The target was an ArsR family transcriptional regulator from Pseudomonadota, with the sequence: MSKTFTDRLREDRRLVLLRLLSEQPGYRANSSNLHAGLYALGIAATRDDVTTDLHWLREQSLVRLESLPEVPDLTIASITSRGDDVVRGIAIVPGVRRPGPR

The starting design was a 92-residue minibinder, with the sequence: ESLADKIIKILEKMLKKYGVSEKTIKKIVKVVKKFQKEFTDDPEDKNNYYVFVIVDLKNYIKEKGRGSLSDKQIEKEAEKLSKKNKEYLEKQ

The two are predicted to dock like this:
Amino acid sequence: MSKTFTDRLREDRRLVLLRLLSEQPGYRANSSNLHAGLYALGIAATRDDVTTDLHWLREQSLVRLESLPEVPDLTIASITSRGDDVVRGIAIVPGVRRPGPR
Amino acid sequence: ESLADKIIKILEKMLKKYGVSEKTIKKIVKVVKKFQKEFTDDPEDKNNYYVFVIVDLKNYIKEKGRGSLSDKQIEKEAEKLSKKNKEYLEKQ
Repeated sequence: MSKTFTDRLREDRRLVLLRLLSEQPGYRANSSNLHAGLYALGIAATRDDVTTDLHWLREQSLVRLESLPEVPDLTIASITSRGDDVVRGIAIVPGVRRPGPR
Repeated sequence: ESLADKIIKILEKMLKKYGVSEKTIKKIVKVVKKFQKEFTDDPEDKNNYYVFVIVDLKNYIKEKGRGSLSDKQIEKEAEKLSKKNKEYLEKQ
């Protein structure tokens, strides 16, 4: 069982998405802002990558997702308390990279 | 037509679908825009604010049930959510 470069990239990106949400007042951001946040951090990801990661994170109960169907690029992601525990290193979820020391 | 204009049209369409009067819809749009103008000139922050308000208002109406709410109660909640979301986003 070995991790590919793609697997590692995905795990890192998921942690960054959770961290970006945890830094927002109200712990929410739309998917377009999250995509832009990844870009600002030098992390290459398509809009589809962000959407796929957010749905995966929701399946793990790390985020909640709400959307307006007419503007799917503005899906609202909200971090859960479980997701915040992952950002803080209190919880470990396979598929999300563990945060380093702060 | 800006993305913010499209989002406001989505708000109007949603409220119309729930049977909110045209008079009340206009009042709601006015108050939502009032708090937006107090918040930011940045296009992304504006769009973000509008989407949060609409989603929160939609969830409120769904949770309470349209039949249990007057148009006035929906208008009052829209103002409350406008202020709440403005304050949340200003803390960034």

The site combined a hydrophobic strand-and-loop patch (target L68, V71, L74 and I76) with a polar region around target Q24, R28, N30, S32, N33 and R47. Helix 3 of the binder covered the patch with V51, F52, I54 and V55, while its N48, D56 and N59 met target N30, R28 and E66, respectively. Helices 1 and 4 and the C-terminus supplied further contacts. Every structure and binding outcome described here was computed rather than measured. Each step made one mutation in the parent sequence, the best design up to that point.

## Step 1: K91S

The K91S change was predicted to be neutral for binding. In helix 4, K91 had rested against target P25, which the shorter serine only grazed, suggesting that this contact mattered little. The parent sequence was retained.

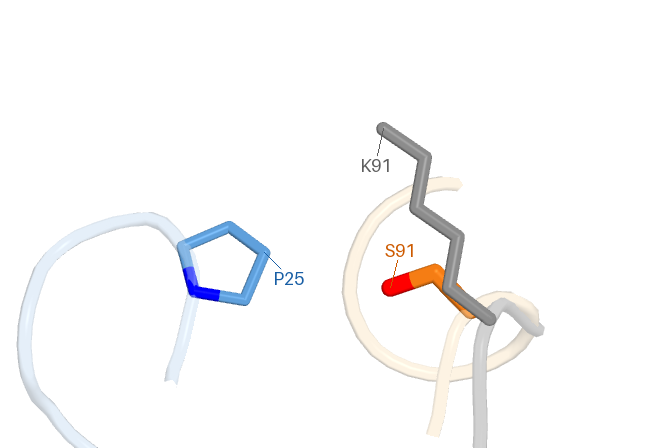
K91S beside target P25, with the old binder overlaid on the new pose, the old side chain gray, the new one orange and the target residue blue. Each close-up shows one of several predicted models, with close polar atoms joined by dashes; the text counts only contacts that most of the models share.

## Step 2: F52M

The F52M variant was predicted to bind far better and was carried forward. In helix 3, phenylalanine had contacted target R28, A29 and I76, whereas methionine kept only I76. Binder V51 lost its contact with target I76, but binder E44 gained a salt bridge to target R47 and binder N48 settled against target N30. The flexible methionine may have let the helix seat better than the rigid ring did.

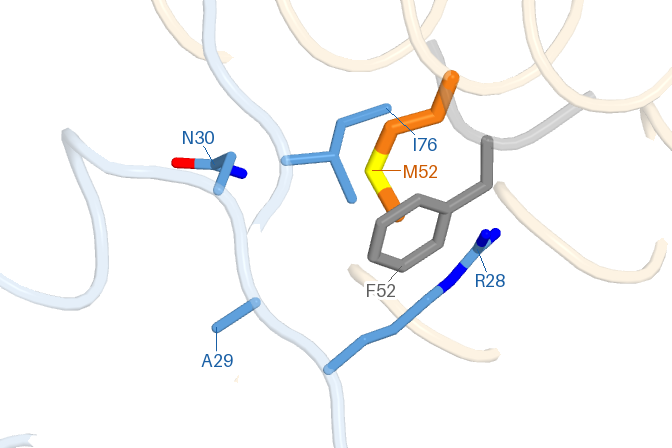
F52M with target R28, A29, N30 and I76.

## Step 3: N85Y

With N85Y in place, predicted binding was far weaker than for the parent sequence. N85 in helix 4 had hydrogen-bonded to target R28, and the variant could not be placed reliably on the target. The bulky ring probably fitted poorly where a small amide had served.

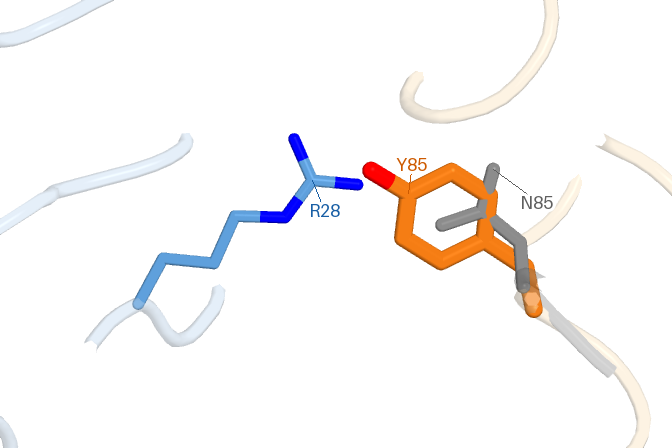
N85Y overlaid on the parent pose, beside target R28.

## Step 4: Q92N

Q92N made the modelled binder bind the target worse. The C-terminal glutamine had hydrogen-bonded to target Q24 and lain against target N33. Asparagine, one methylene shorter, scarcely reached either, and the mutation was dropped.

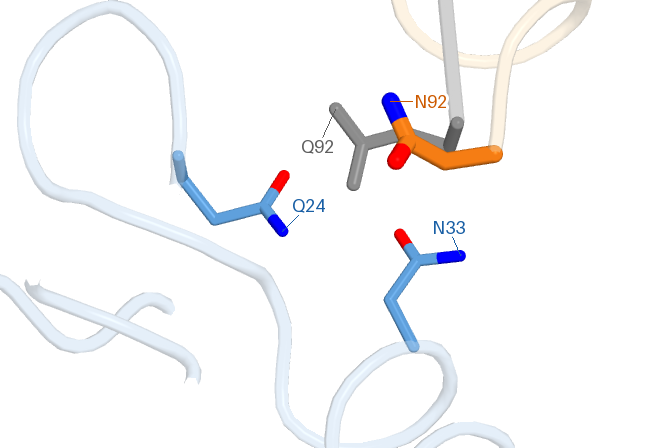
Q92N with target Q24 and N33.

## Step 5: N48V

N48V moved predicted binding downward. In helix 3, valine kept the contact with target N30 but could not replace the asparagine's hydrogen bond to target S32. Binder N85 also lost its bond to target R28, and a new contact between binder I7 and target V71 apparently did not compensate.

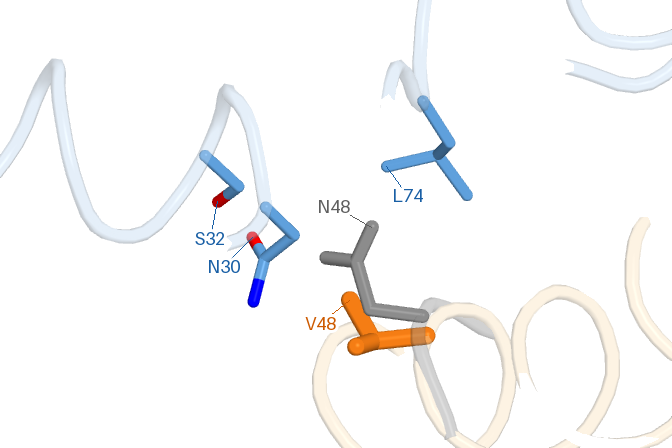
N48V with target N30, S32 and L74.

## Step 6: I54M

On evaluation, the I54M binder was predicted to bind far more weakly than the parent sequence. I54 in helix 3 had sat against target L68, and with methionine no dependable binding mode emerged. Space beside L68 may have been too limited for a longer side chain.

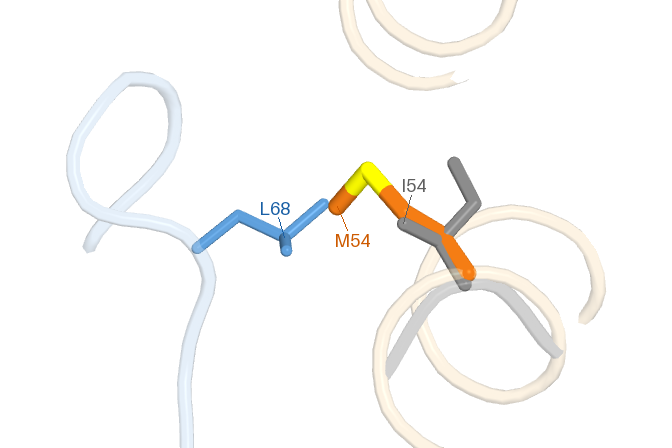
I54M overlaid on the parent pose, beside target L68.

## Step 7: Y88W

The Y88W change severely hurt predicted binding. In helix 4, tyrosine had lain against target P25 and R28 and hydrogen-bonded to the R28 backbone. Tryptophan, larger and lacking the hydroxyl, lay against target Q24 and N33 instead. Binder Q92 lost its hydrogen bond to target Q24, perhaps displaced by the indole.

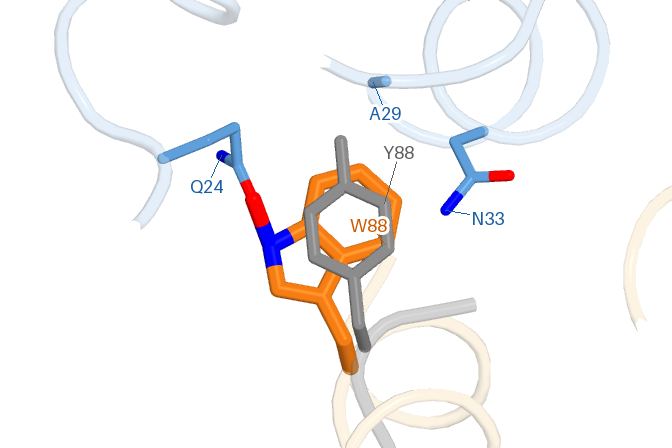
Y88W with target Q24, A29 and N33, the old binder overlaid on the new pose.

## Step 8: D45L

The D45L variant was expected to bind worse and was dropped. Both side chains at this helix 3 position only brushed target N33, so the contacts did not explain the decline.

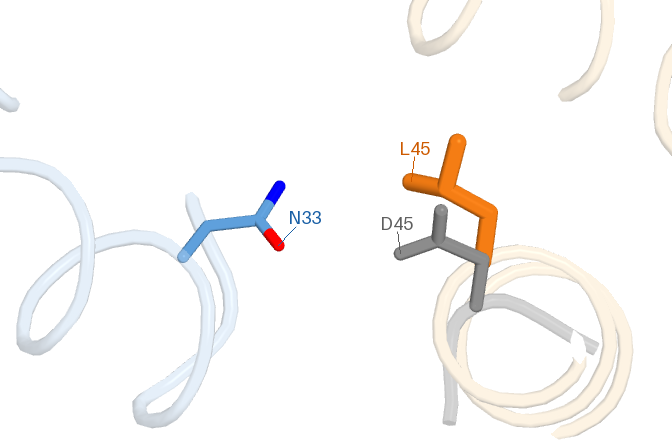
D45L beside target N33.

## Step 9: N48L

With N48L in place, computed binding was weaker than for the parent sequence. Like valine, leucine stayed against target N30 but gave up the hydrogen bond to target S32, and binder N85 again lost its bond to target R28. The shared result of two differently shaped hydrophobic residues suggested a need for polarity here.

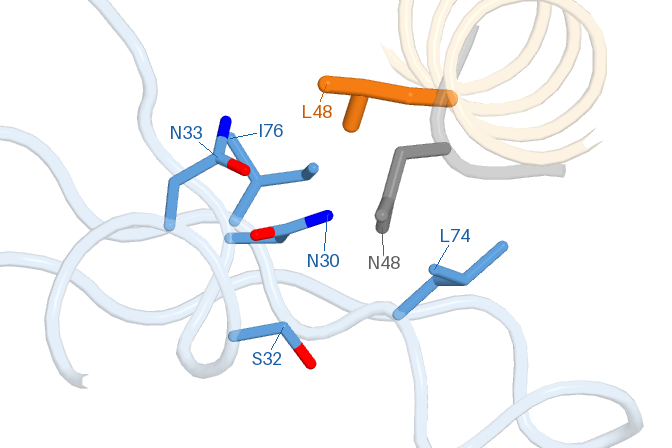
N48L with target N30, S32, N33, L74 and I76.

## Step 10: Q92V

Q92V made no appreciable difference to predicted binding, and the parent sequence stood. Valine lost the hydrogen bond to target Q24 and only skimmed that residue and target N33. Asparagine had suffered the same losses yet fared worse, so these contacts alone could not account for the outcomes at the terminus.

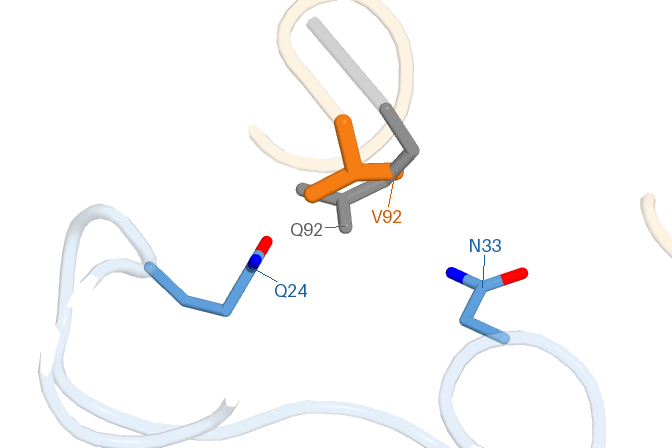
Q92V with target Q24 and N33.

## Step 11: D56A

D56A sent predicted binding sharply downward. D56 in helix 3 had formed a salt bridge with target R28, and without the carboxylate the binder's placement became uncertain. The charge pair probably helped anchor the helix.

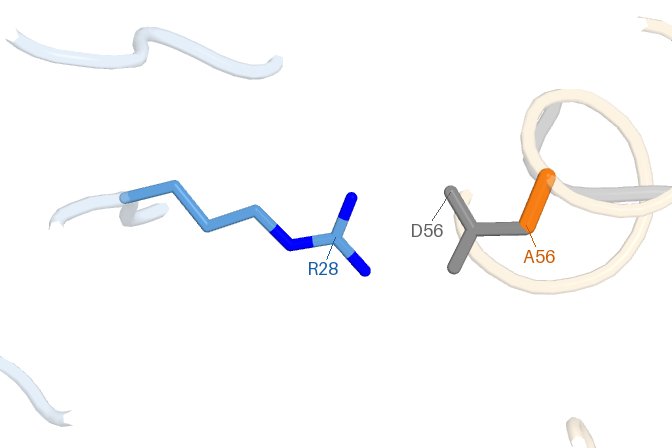
D56A overlaid on the parent pose, beside target R28.

## Step 12: L3I

The L3I binder was computed to bind more weakly than the parent sequence. L3 in helix 1 had lightly touched target V71 and L74, whereas isoleucine made no persistent contact. Branching nearer the backbone may have drawn the side chain away from this hydrophobic loop.

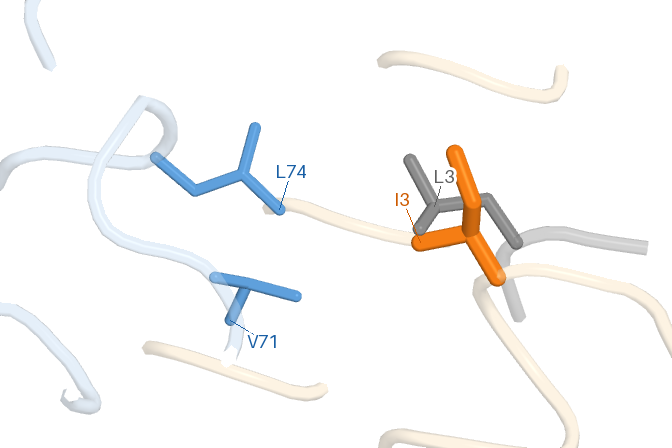
L3I with target V71 and L74.

## Step 13: D56Y

The D56Y change hurt predicted binding. Tyrosine found no lasting partner, the salt bridge to target R28 disappeared, and the binder shifted. Binder N85 also let go of R28, while binder D45 took over the bonds from its neighbour E44 to target S32 and R47, and binder V51 regained target I76. This rearrangement may explain why the penalty was smaller than with alanine.

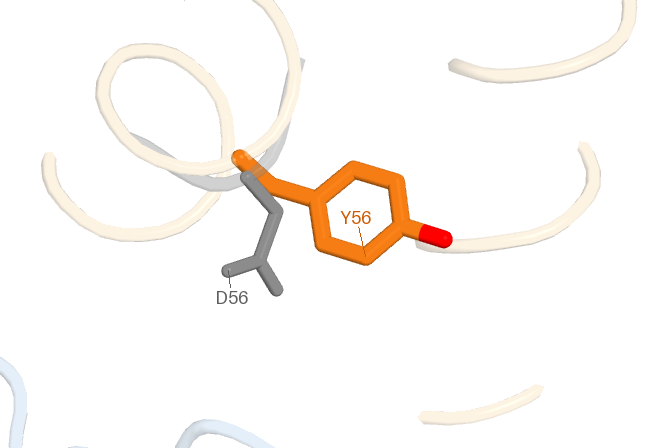
D56Y with the old binder overlaid on the new pose and no target residue close enough to be drawn.

## Step 14: E44K

The E44K variant was predicted to bind far worse and was discarded. E44 in helix 3 had lain against and hydrogen-bonded to target S32, and had formed a salt bridge with target R47. Lysine put a positive charge beside that arginine, presumably turning attraction into repulsion. The bond from binder N85 to target R28 was lost as well.

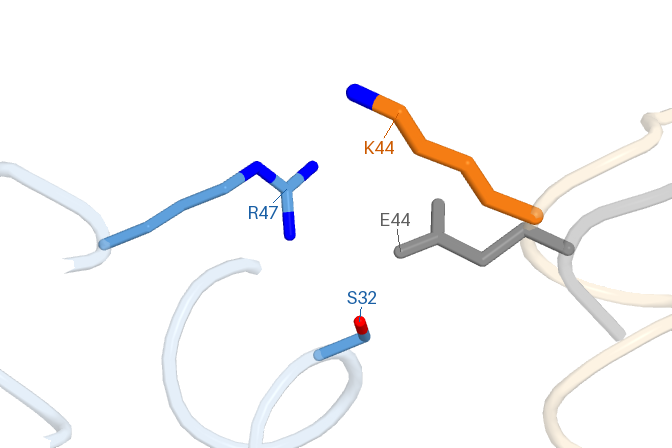
E44K with target S32 and R47.

## Step 15: D56T

With D56T in place, modelled binding was far weaker than for the parent sequence, and no reliable pose was found. Threonine was polar but uncharged and could not form the salt bridge to target R28. Together with the alanine and tyrosine results, this pointed to a need for negative charge.

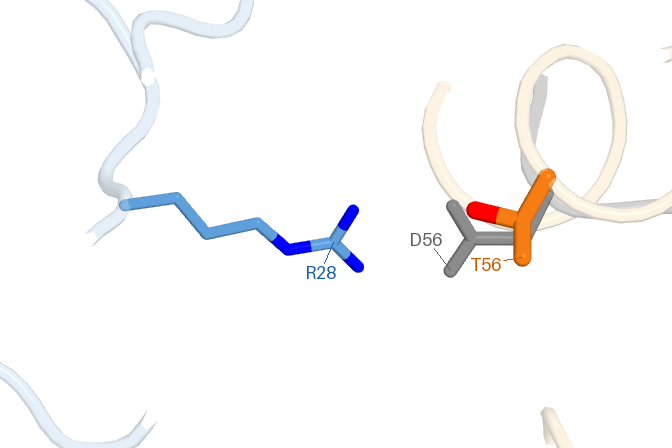
D56T overlaid on the parent pose, beside target R28.

## Step 16: L89F

L89F made predicted binding far better, and the variant became the parent sequence. Like leucine, phenylalanine at this helix 4 position made only glancing contact with target N30 and N33. The adjacent binder Y88, however, exchanged its hydrogen bond to the backbone of target R28 for bonds to the backbone of target N30 and to N33, and came to rest on target A29. The benefit therefore seemed indirect, arising from a repositioned tyrosine.

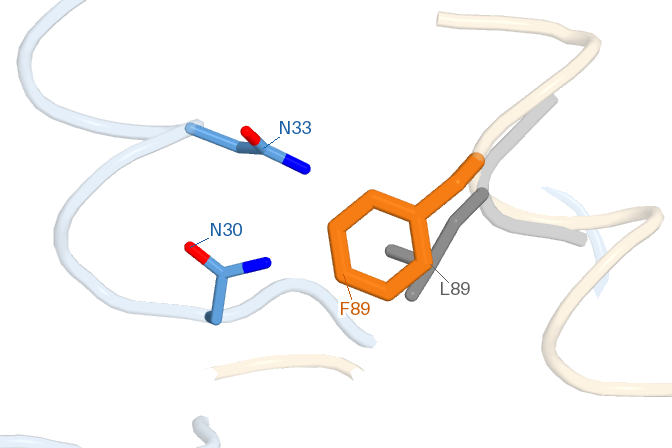
L89F with target N30 and N33.

## Step 17: N48I

N48I drove predicted binding steeply downward. Both residues lay against target N30, and in this parent sequence N48 had no hydrogen bond to target S32 to lose. The losses lay elsewhere: binder E44 gave up its packing against target S32 and its salt bridge to R47, and binder V55 parted from target I76. A branched hydrophobic residue at this polar spot probably disturbed the seating of helix 3.

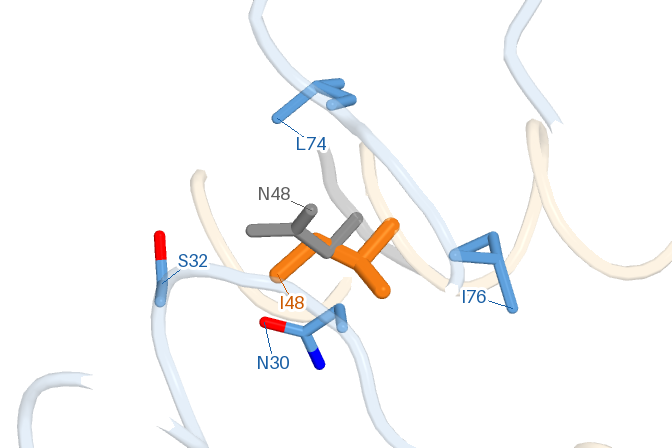
N48I with target N30, S32, L74 and I76.

## Step 18: I54T

The I54T binder was predicted to bind more strongly than the parent sequence and was kept. Threonine preserved the contact with target L68. Binder N48 replaced binder E44 as the hydrogen-bond partner of target S32, and binder F89 closed against target N30. Given the methionine result, a smaller side chain here may have allowed a closer fit.

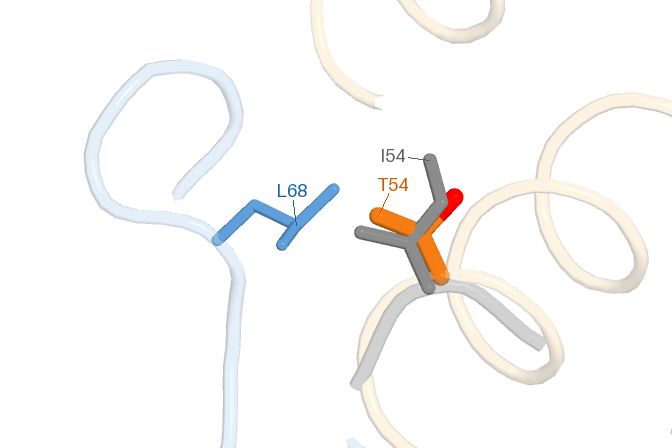
I54T beside target L68.

## The resulting interface

The best design, F52M+I54T+L89F, was predicted to bind far better than the starting design, with a confidently modelled interface. Its sequence was: ESLADKIIKILEKMLKKYGVSEKTIKKIVKVVKKFQKEFTDDPEDKNNYYVMVTVDLKNYIKEKGRGSLSDKQIEKEAEKLSKKNKEYFEKQ

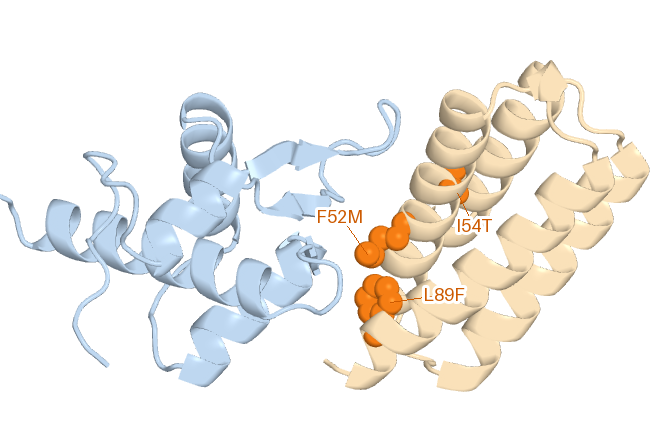
The final complex, with the target pale blue, the binder pale orange and the side chains changed by F52M+I54T+L89F as orange spheres.

The predictions favored a binder whose helix 3 covered target L68, L74 and I76 with moderately sized side chains: valines at 51 and 55, flexible methionine at 52 and compact threonine at 54. Acidic residues at binder positions 44 and 56 flanked this core and paired with target R47 and R28. Small polar amides were preferred at binder position 48, facing target N30 and S32, and at 85, facing target R28. In helix 4, tyrosine at 88 supplied hydrogen bonds to target N30 and N33, apparently helped by phenylalanine at 89.

The predictions disfavored removing or reversing either negative charge, aliphatic residues at binder position 48, larger side chains at 85 and 88, and a longer one at 54. At the periphery, K91S and Q92V were tolerated, but L3I, D45L and Q92N were not, so light or outlying contact did not mean that a position could be changed freely.